# Editing a nanobody against a Halorubraceae histone acetyltransferase

The target is a histone acetyltransferase from Halorubraceae, possibly a single domain of it: MTGGQAEQRPLADLHPSQLLVSAEKLRGVLDWLDADDPDPEPLPYLEPVEDVGLDPGTVDSGRVVLADGHTRALAAALSGAETVPVVRDPDRDDLSMDIYRACLGWCVEAGVRRPGDLVGRVVSDDRFRAEWVERCQALAGD

The starting binder is a 114-residue nanobody: QVQLVESGGGLVQAGGSLRLSCAASGSIYFFDRSGWYRQAPGKQRELVAAIKDPIRIKYADSVKGRFTLSRDNAKNTVYLQMNSLKPEDTAVYYCNVSNPRPYWGQGTQVTVSS

Predicted structure:
């Protein structure tokens, strides 16, 4: 379906906001792409990275925060894609940019600035849950 | 095998509260796309509340402020706390998880009497 306001952007313009990738999810994405089920939803992006409140010079201006789909973004990088379909996240007004700023900062500290940088961040499902999901939930909780 | 087991539905008076639970078996994680949909007789299934990623929860406008989605990772369970229930909330409520393939629960009936 070609609905919505999908557009093509350079993959390298998508700054990760997720530091880890689940190996099981990556396998699932790769298996899904191997099937006769072509369903690549556009990758959702948020604010320009320079607008999230990190110190000046911490991030390269002109890139946007990747909101979701980090596993698919890594798969695209591994396949050599130069551009990918993207969409402005339709739920962006419901999000806490303070949380995304923290997550973005963690990625920058770890040297994860582009989707391809996630190649060294693939971990078991158990580690992904303990080290990423629970970490993010602590930011969102009271 | 992946199974989702819903519980907590029932009959309640308007203004009352219910808490729905959805427990997953297997290696499902409620961190990408998980949440609740509902379907009233003769109507299309609609989103109620969903976790879109570890830090984002989306609510339907009709339930904002009354319903709260939460998660217990140790029990691999998501909850929907429903307060200030109205007759229009009457529906079968379905748990959904996408990882990345969609899985659906069997549904639990919620009936709100006036």
């Amino acid at each position: 379906m070609t609905g919505g306001q999908a557009e093509q952007r350079p993959l390298a313009d998508l700054h990760p906001s997720q530091l880890l990738v689940s190996a099981e999810k990556l396998r699932g994405v790769l298996d899904w792409l191997d099937a006769d089920d072509p369903d690549p939803e556009p990758l959702p992006y948020l604010e320009p990275v320079e607008d999230v409140g990190l110190d000046p010079g911490t991030v390269d201006s002109g890139r946007v925060v990747l909101a979701d789909g980090h596993t698919r973004a890594l798969a695209a990088a591994l396949s050599g894609a130069e551009t990918v379909p993207v969409v402005r996240d339709p739920d962006r007004d419901d999000l806490s940019m303070d949380i995304y700023r923290a997550c973005l900062g963690w990625c920058v500290e770890a040297g994860v600035r582009r989707p391809g940088d996630l190649v060294g961040r693939v971990v078991s499902d158990d580690r992904f849950r303990a080290e990423w999901v629970e970490r993010c939930q602590a930011l969102a909780g009271d | 095998q992946v199974q989702l087991v819903e519980s907590g539905g029932g009959l309640v008076q308007a203004g009352g509260s219910l808490r729905l639970s959805c427990a997953a078996s297997g290696s499902i994680y409620f961190f990408d796309r998980s949440g609740w949909y509902r379907q009233a007789p003769g109507k299309q299934r609609e989103l109620v509340a969903a976790i879109k990623d570890p830090i984002r929860i989306k609510y339907a406008d009709s339930v904002k402020g009354r319903f709260t989605l939460s998660r217990d990772n140790a029990k691999n369970t998501v909850y929907l706390q429903m307060n200030s229930l109205k007759p229009e909330d009457t529906a079968v409520y379905y748990c959904n998880v996408s990882n990345p393939r969609p899985y659906w629960g069997q549904g639990t009936q919620v009936t709100v009497s006036s």

Residues are numbered sequentially along each chain, not by an antibody scheme.

## The site

The nanobody initially engages the target mainly through CDR1 and CDR2. Its K52, R56 and K58 form salt bridges with an acidic target stretch comprising D89, D91 and D94. Its F31, P54 and I55 cover a nonpolar patch of target I99, V133 and C136, while its D32 and R33 pair with target K25 and E41, respectively.

All structures and outcomes described here are computed predictions, not measurements.

## D53Y

Binder D53, in CDR2, hydrogen-bonds to target Y100. With tyrosine in its place, the mutant scores about level with the starting design, which remains the incumbent. The ring rests on target V133, a contact that binder P54 gives up, so the gains and losses may cancel.

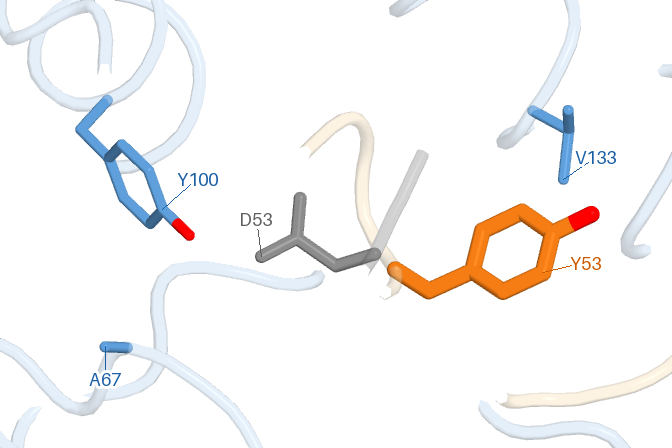
D53Y is shown with the old side chain in gray, the new one in orange, and target A67, Y100 and V133 in blue. Throughout, dashed lines are the polar contacts of just the one model drawn; the text goes by what most predictions agree on, which may be fewer bonds.

## P54Y

The neighboring CDR2 proline lies against target V133 and C136. Changing it to tyrosine is computed to be favorable, and the mutant becomes the incumbent. Y54 keeps only the V133 contact, and binder D32 now sits near the like-charged target D68. A larger ring may cover nonpolar surface better, but the contacts alone do not explain the gain.

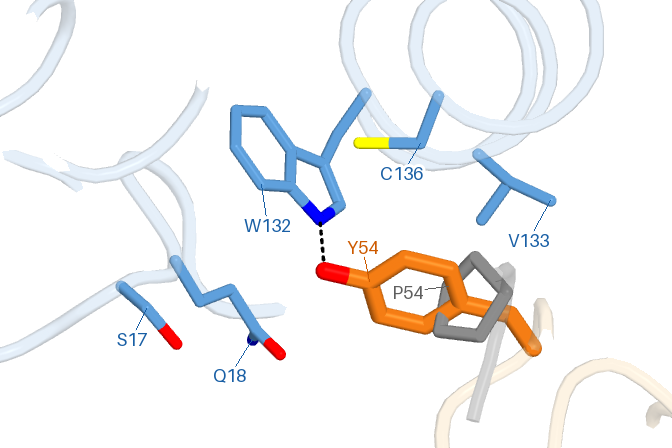
P54Y is shown with target Q18, W132, V133 and C136.

## R33Y

Binder R33, in CDR1, forms a salt bridge with target E41. The tyrosine mutant is a poorer predicted binder than the incumbent and is dropped. No reliable pose emerges, which suggests that arginine's charge or reach helps position the nanobody.

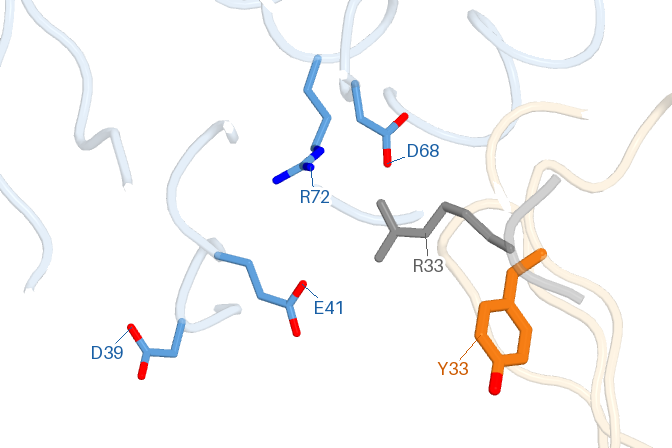
R33Y is shown with target D39, E41, D68 and R72.

## R33S/D53G

These edits remove the binder side chains that pair with target E41 and hydrogen-bond to target Y100. The mutant scores below the incumbent and cannot be placed with confidence. Loss of R33 is a plausible cause, given the previous result, but glycine may also loosen CDR2.

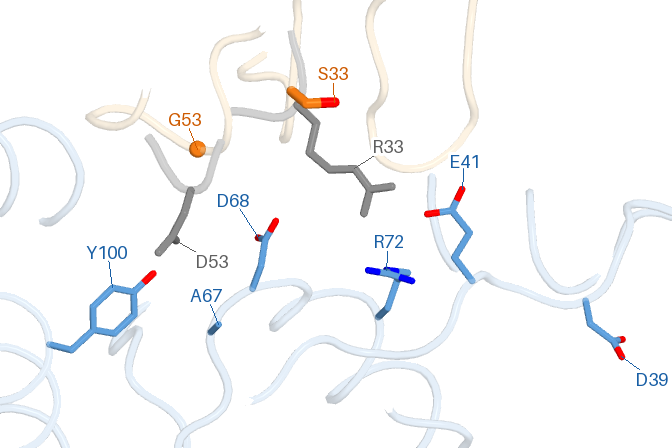
R33S/D53G is shown with target E41, D68, R72 and Y100.

## Y54N/K58H

In CDR2, Y54 touches target V133, while K58 lies against target D91 and forms a salt bridge with it. The double mutant is predicted to bind worse, and neither edit is kept. Its pose is uncertain, and losing the ring, the dependable positive charge or both could be responsible.

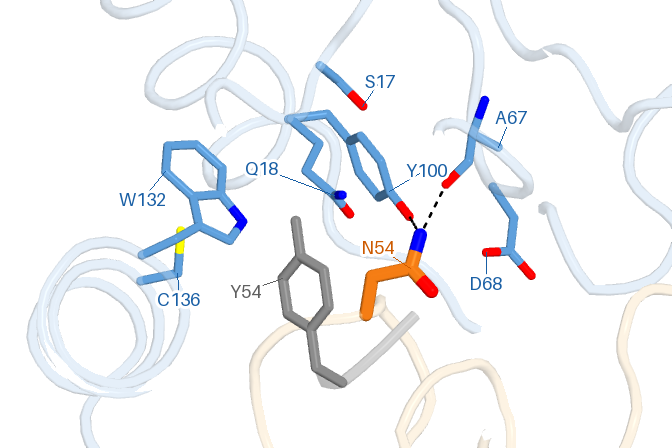
Y54N is shown with target Q18, Y100, W132 and C136.

## D53S

Serine replaces the binder aspartate that hydrogen-bonds to target Y100. Predicted binding is essentially unchanged, so the incumbent keeps D53. The serine bonds to the backbone of target A67 instead. Together with D53Y, this suggests that the negative charge is dispensable at this stage.

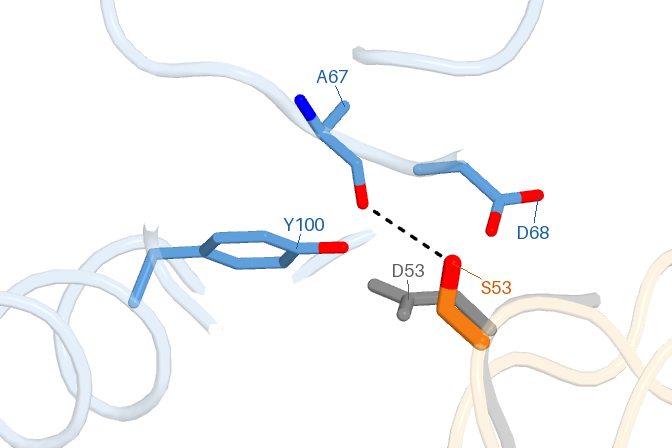
D53S is shown with target A67, D68 and Y100.

## R56Y

Binder R56, in CDR2, pairs with target D89, hydrogen-bonds to the backbone of target D91 and leans on target L95. The tyrosine mutant scores above the incumbent and replaces it.

Y56 rests on target D94, and the pose shifts. Binder R33 now touches target D68 and takes over the salt bridge to D89, and binder S27 gains a backbone hydrogen bond with target K25. Binder I55 and P100 leave target C136 and W32, respectively. The benefit may come more from this rearrangement than from the tyrosine itself.

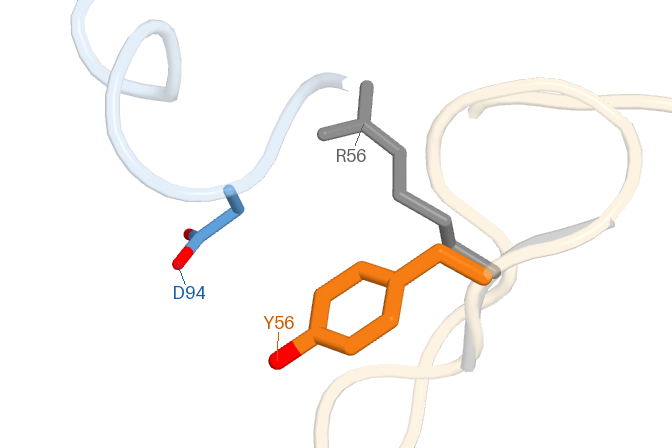
R56Y is shown with target D94, with the old binder laid onto the new pose.

## Y29N/R101K

In CDR1, Y29 lies against target K25 and D125 and hydrogen-bonds to the latter. In CDR3, R101 rests on target W32. Together the two edits are computed to be unfavorable, and the incumbent stands.

N29 preserves the hydrogen bond and K101 still reaches W32, but the pose moves. Binder S27 loses target E24 and K25, binder F31 loses target F128, and binder D53 approaches the like-charged target D68. New salt bridges elsewhere apparently do not compensate. The missing ring may matter, although neither edit is tested alone.

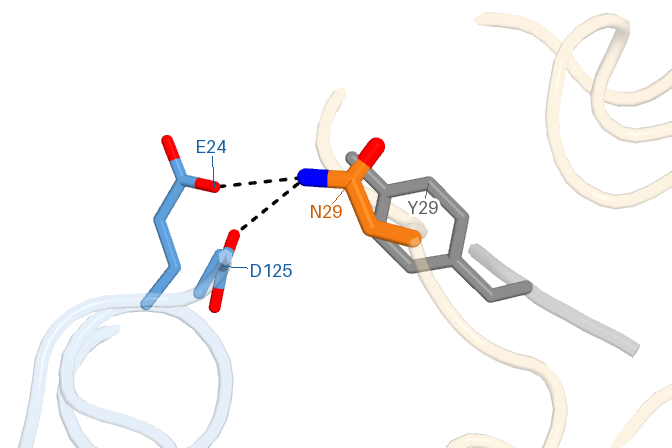
Y29N is shown with target E24 and D125, with the old binder laid onto the new pose.

## D32H/Y56R

Binder D32, in CDR1, sits close to the acidic target D68, and Y56, which here reverts to arginine, touches target D94. The mutant is a better predicted binder, and both edits are carried forward.

H32 hydrogen-bonds to D68. R56 lies against D94 and bonds to its backbone without regaining its original partners. Binder P100 gains a backbone hydrogen bond with target R72, while some contact with target K25 is lost. Relief of repulsion at D68 is a likely contributor, though its share cannot be separated from that of the reversion.

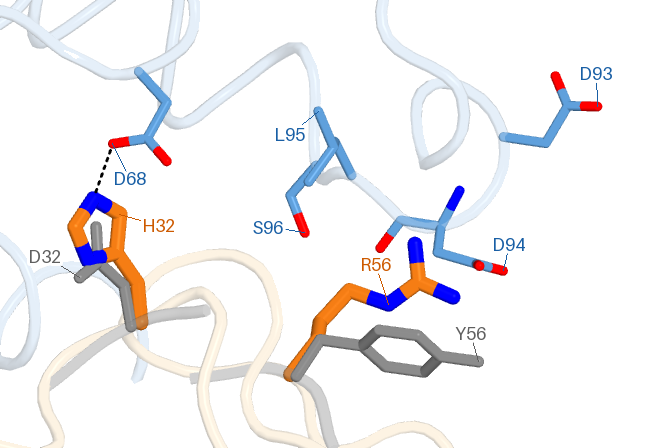
D32H/Y56R is shown with target D68, D94, L95 and S96.

## I55Y/N99T

Binder I55, in CDR2, nestles against target I99, L139 and A140. Binder N99, in CDR3, hydrogen-bonds to target K25 and D68. The mutant scores below the incumbent and is set aside. Y55 keeps I99 and A140 but misses L139, and T99 bonds only to D68, although other binder residues gain packing. A flat ring may fit less well than a branched chain, or the lost bond to K25 may be the cost.

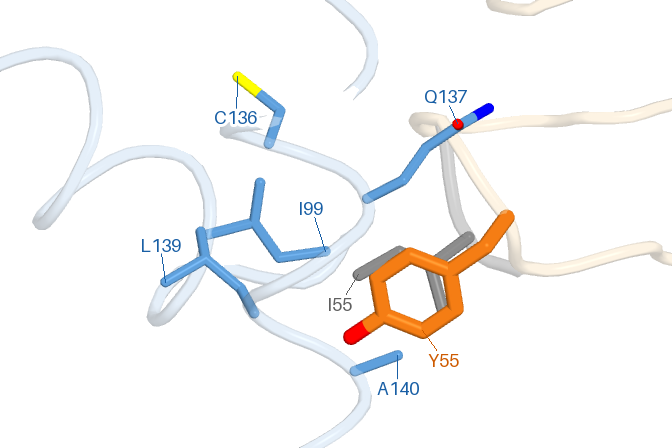
I55Y is shown with target I99, C136, L139 and A140.

## N99R/R101N

Both edits fall in CDR3, where N99 links target K25 and D68 and R101 lies on target W32. The mutant is predicted to bind worse and is not retained. R99 forms a salt bridge with D68 but comes near the positive target R72, while N101 finds no stable partner. Repulsion and lost packing, including that of binder P100 on target V29, probably outweigh the new ion pair.

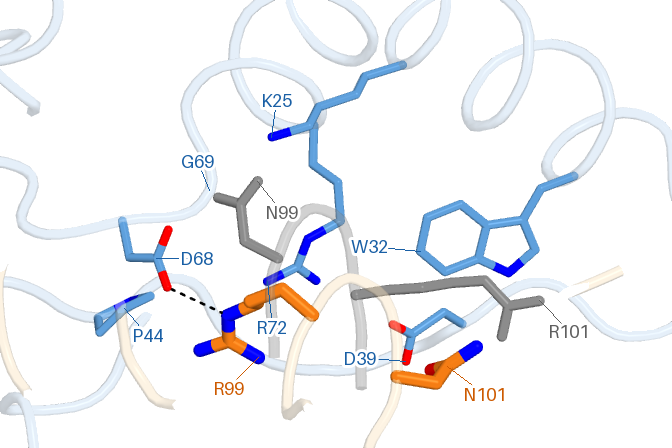
N99R/R101N is shown with target K25, W32, D68 and R72.

## R33S/Y54F

By now binder R33 touches target D68 and L95, pairs with target D89 and D91, and hydrogen-bonds to target Y100. Binder Y54 hydrogen-bonds to target W132 and rests on target C136. The mutant scores far below the incumbent and has no dependable pose. Serine lacks the length and charge to sustain arginine's network, which probably explains much of the drop, but removing the tyrosine hydroxyl may add to it.

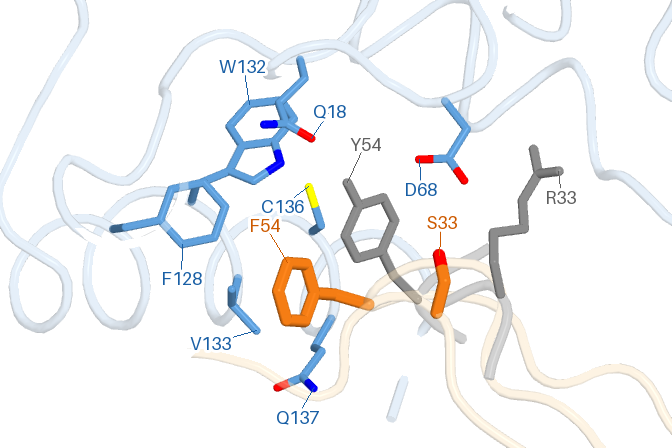
R33S/Y54F is shown with target D68, W132, V133 and C136.

## Y29W

Binder Y29 lies against target D125. Enlarging it to tryptophan is computed to be unfavorable, so tyrosine stays. The indole only grazes target K25. Binder S27 also leaves target E24, and binder R33 and N99 lose hydrogen bonds to target Y100 and D68, respectively. As with Y29N, the result is consistent with a site sized for tyrosine.

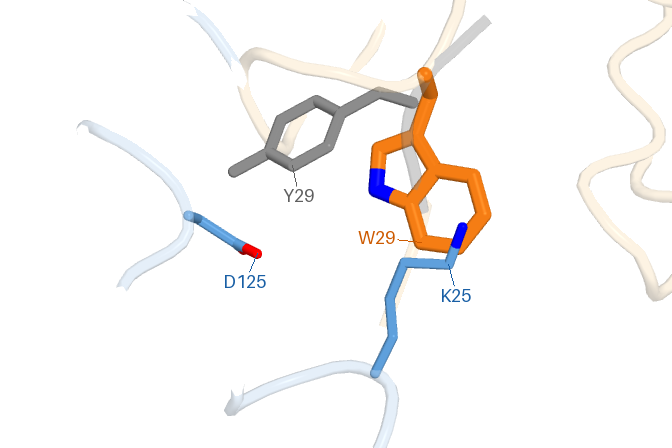
Y29W is shown with target K25 and D125.

## R33H/R101H

Histidines replace binder R33, which reaches target D68, D89, D91, L95 and Y100, and binder R101, which rests on target W32. The mutant is a far poorer predicted binder and is discarded. In a shifted pose, H33 touches and hydrogen-bonds to D68 but forms no salt bridge, and H101 makes no lasting contact. Histidine, shorter and mostly neutral, seems unable to reproduce either arginine's role.

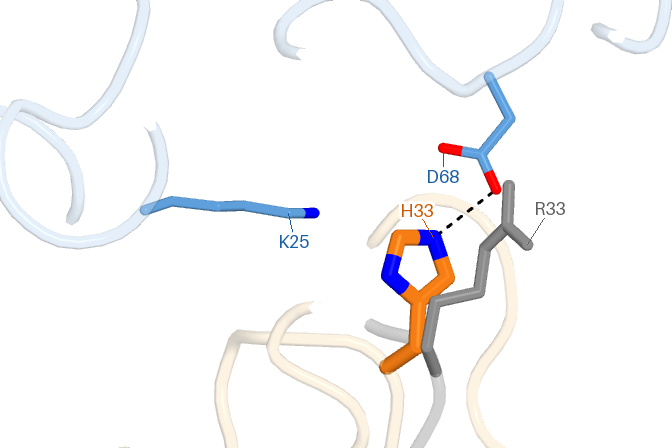
R33H is shown with target K25 and D68, with the old binder laid onto the new pose.

## K52R/N99D

Binder K52, in CDR2, touches target D91 and D94 and pairs with D91, while binder N99 hydrogen-bonds to target K25 and D68. The mutant is predicted to bind better and becomes the incumbent.

R52 keeps lysine's contacts and extends to target L95. D99 forms a salt bridge with K25, despite lying near the like-charged D68. Binder Y29 gains packing on target K25 and F128, while some contacts lapse, including the bond from binder H32 to D68. Arginine's broader surface, the new ion pair or both may account for the gain.

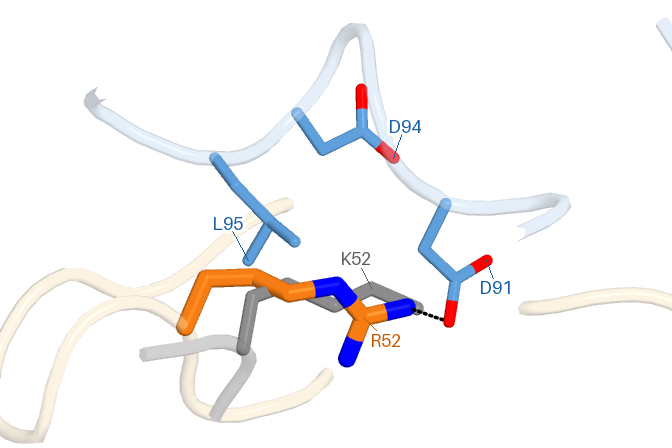
K52R is shown with target D91, D94 and L95.

## The resulting design

The best design overall carries D32H/K52R/P54Y/N99D, with position 56 back at arginine. It is predicted to bind far better than the starting nanobody, and its interface is modelled with moderate confidence.

Its sequence is: QVQLVESGGGLVQAGGSLRLSCAASGSIYFFHRSGWYRQAPGKQRELVAAIRDYIRIKYADSVKGRFTLSRDNAKNTVYLQMNSLKPEDTAVYYCNVSDPRPYWGQGTQVTVSS

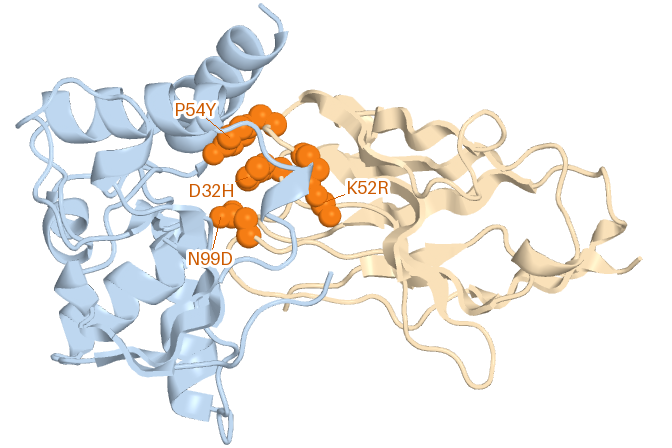
The final complex is shown with the target in pale blue, the binder in pale orange, and side chains that differ from the start as orange spheres.

## What the predictions favor

The predictions favor long, positive side chains facing the target's acidic residues. Binder R33 is the clearest case: it ends up paired with target D68, D89 and D91, and every mutant lacking it scores lower. Binder R52 and K58 add salt bridges to target D91 and D94, respectively.

On the target's helices, the preference is for well-fitted aromatic and aliphatic groups. The binder places Y29 against target D125 and F128, F31 against F128 and V133, Y54 against I99 and C136, and I55 against A140. In CDR3, binder R101 lies along target W32, although its value is tested only in paired edits.

Near target K25 and D68, the favored combination is histidine at binder position 32, which finally bonds to target Y100, and aspartate at binder position 99, each adopted alongside another edit. Binder positions 53 and 56 appear more tolerant.

The predictions argue against replacing the binder's R33 or enlarging its Y29 to tryptophan. Less firmly, because the evidence comes from paired edits, they disfavor shrinking its Y29, Y54 or R101, or placing tyrosine at 55, histidine at 58, or threonine or arginine at 99.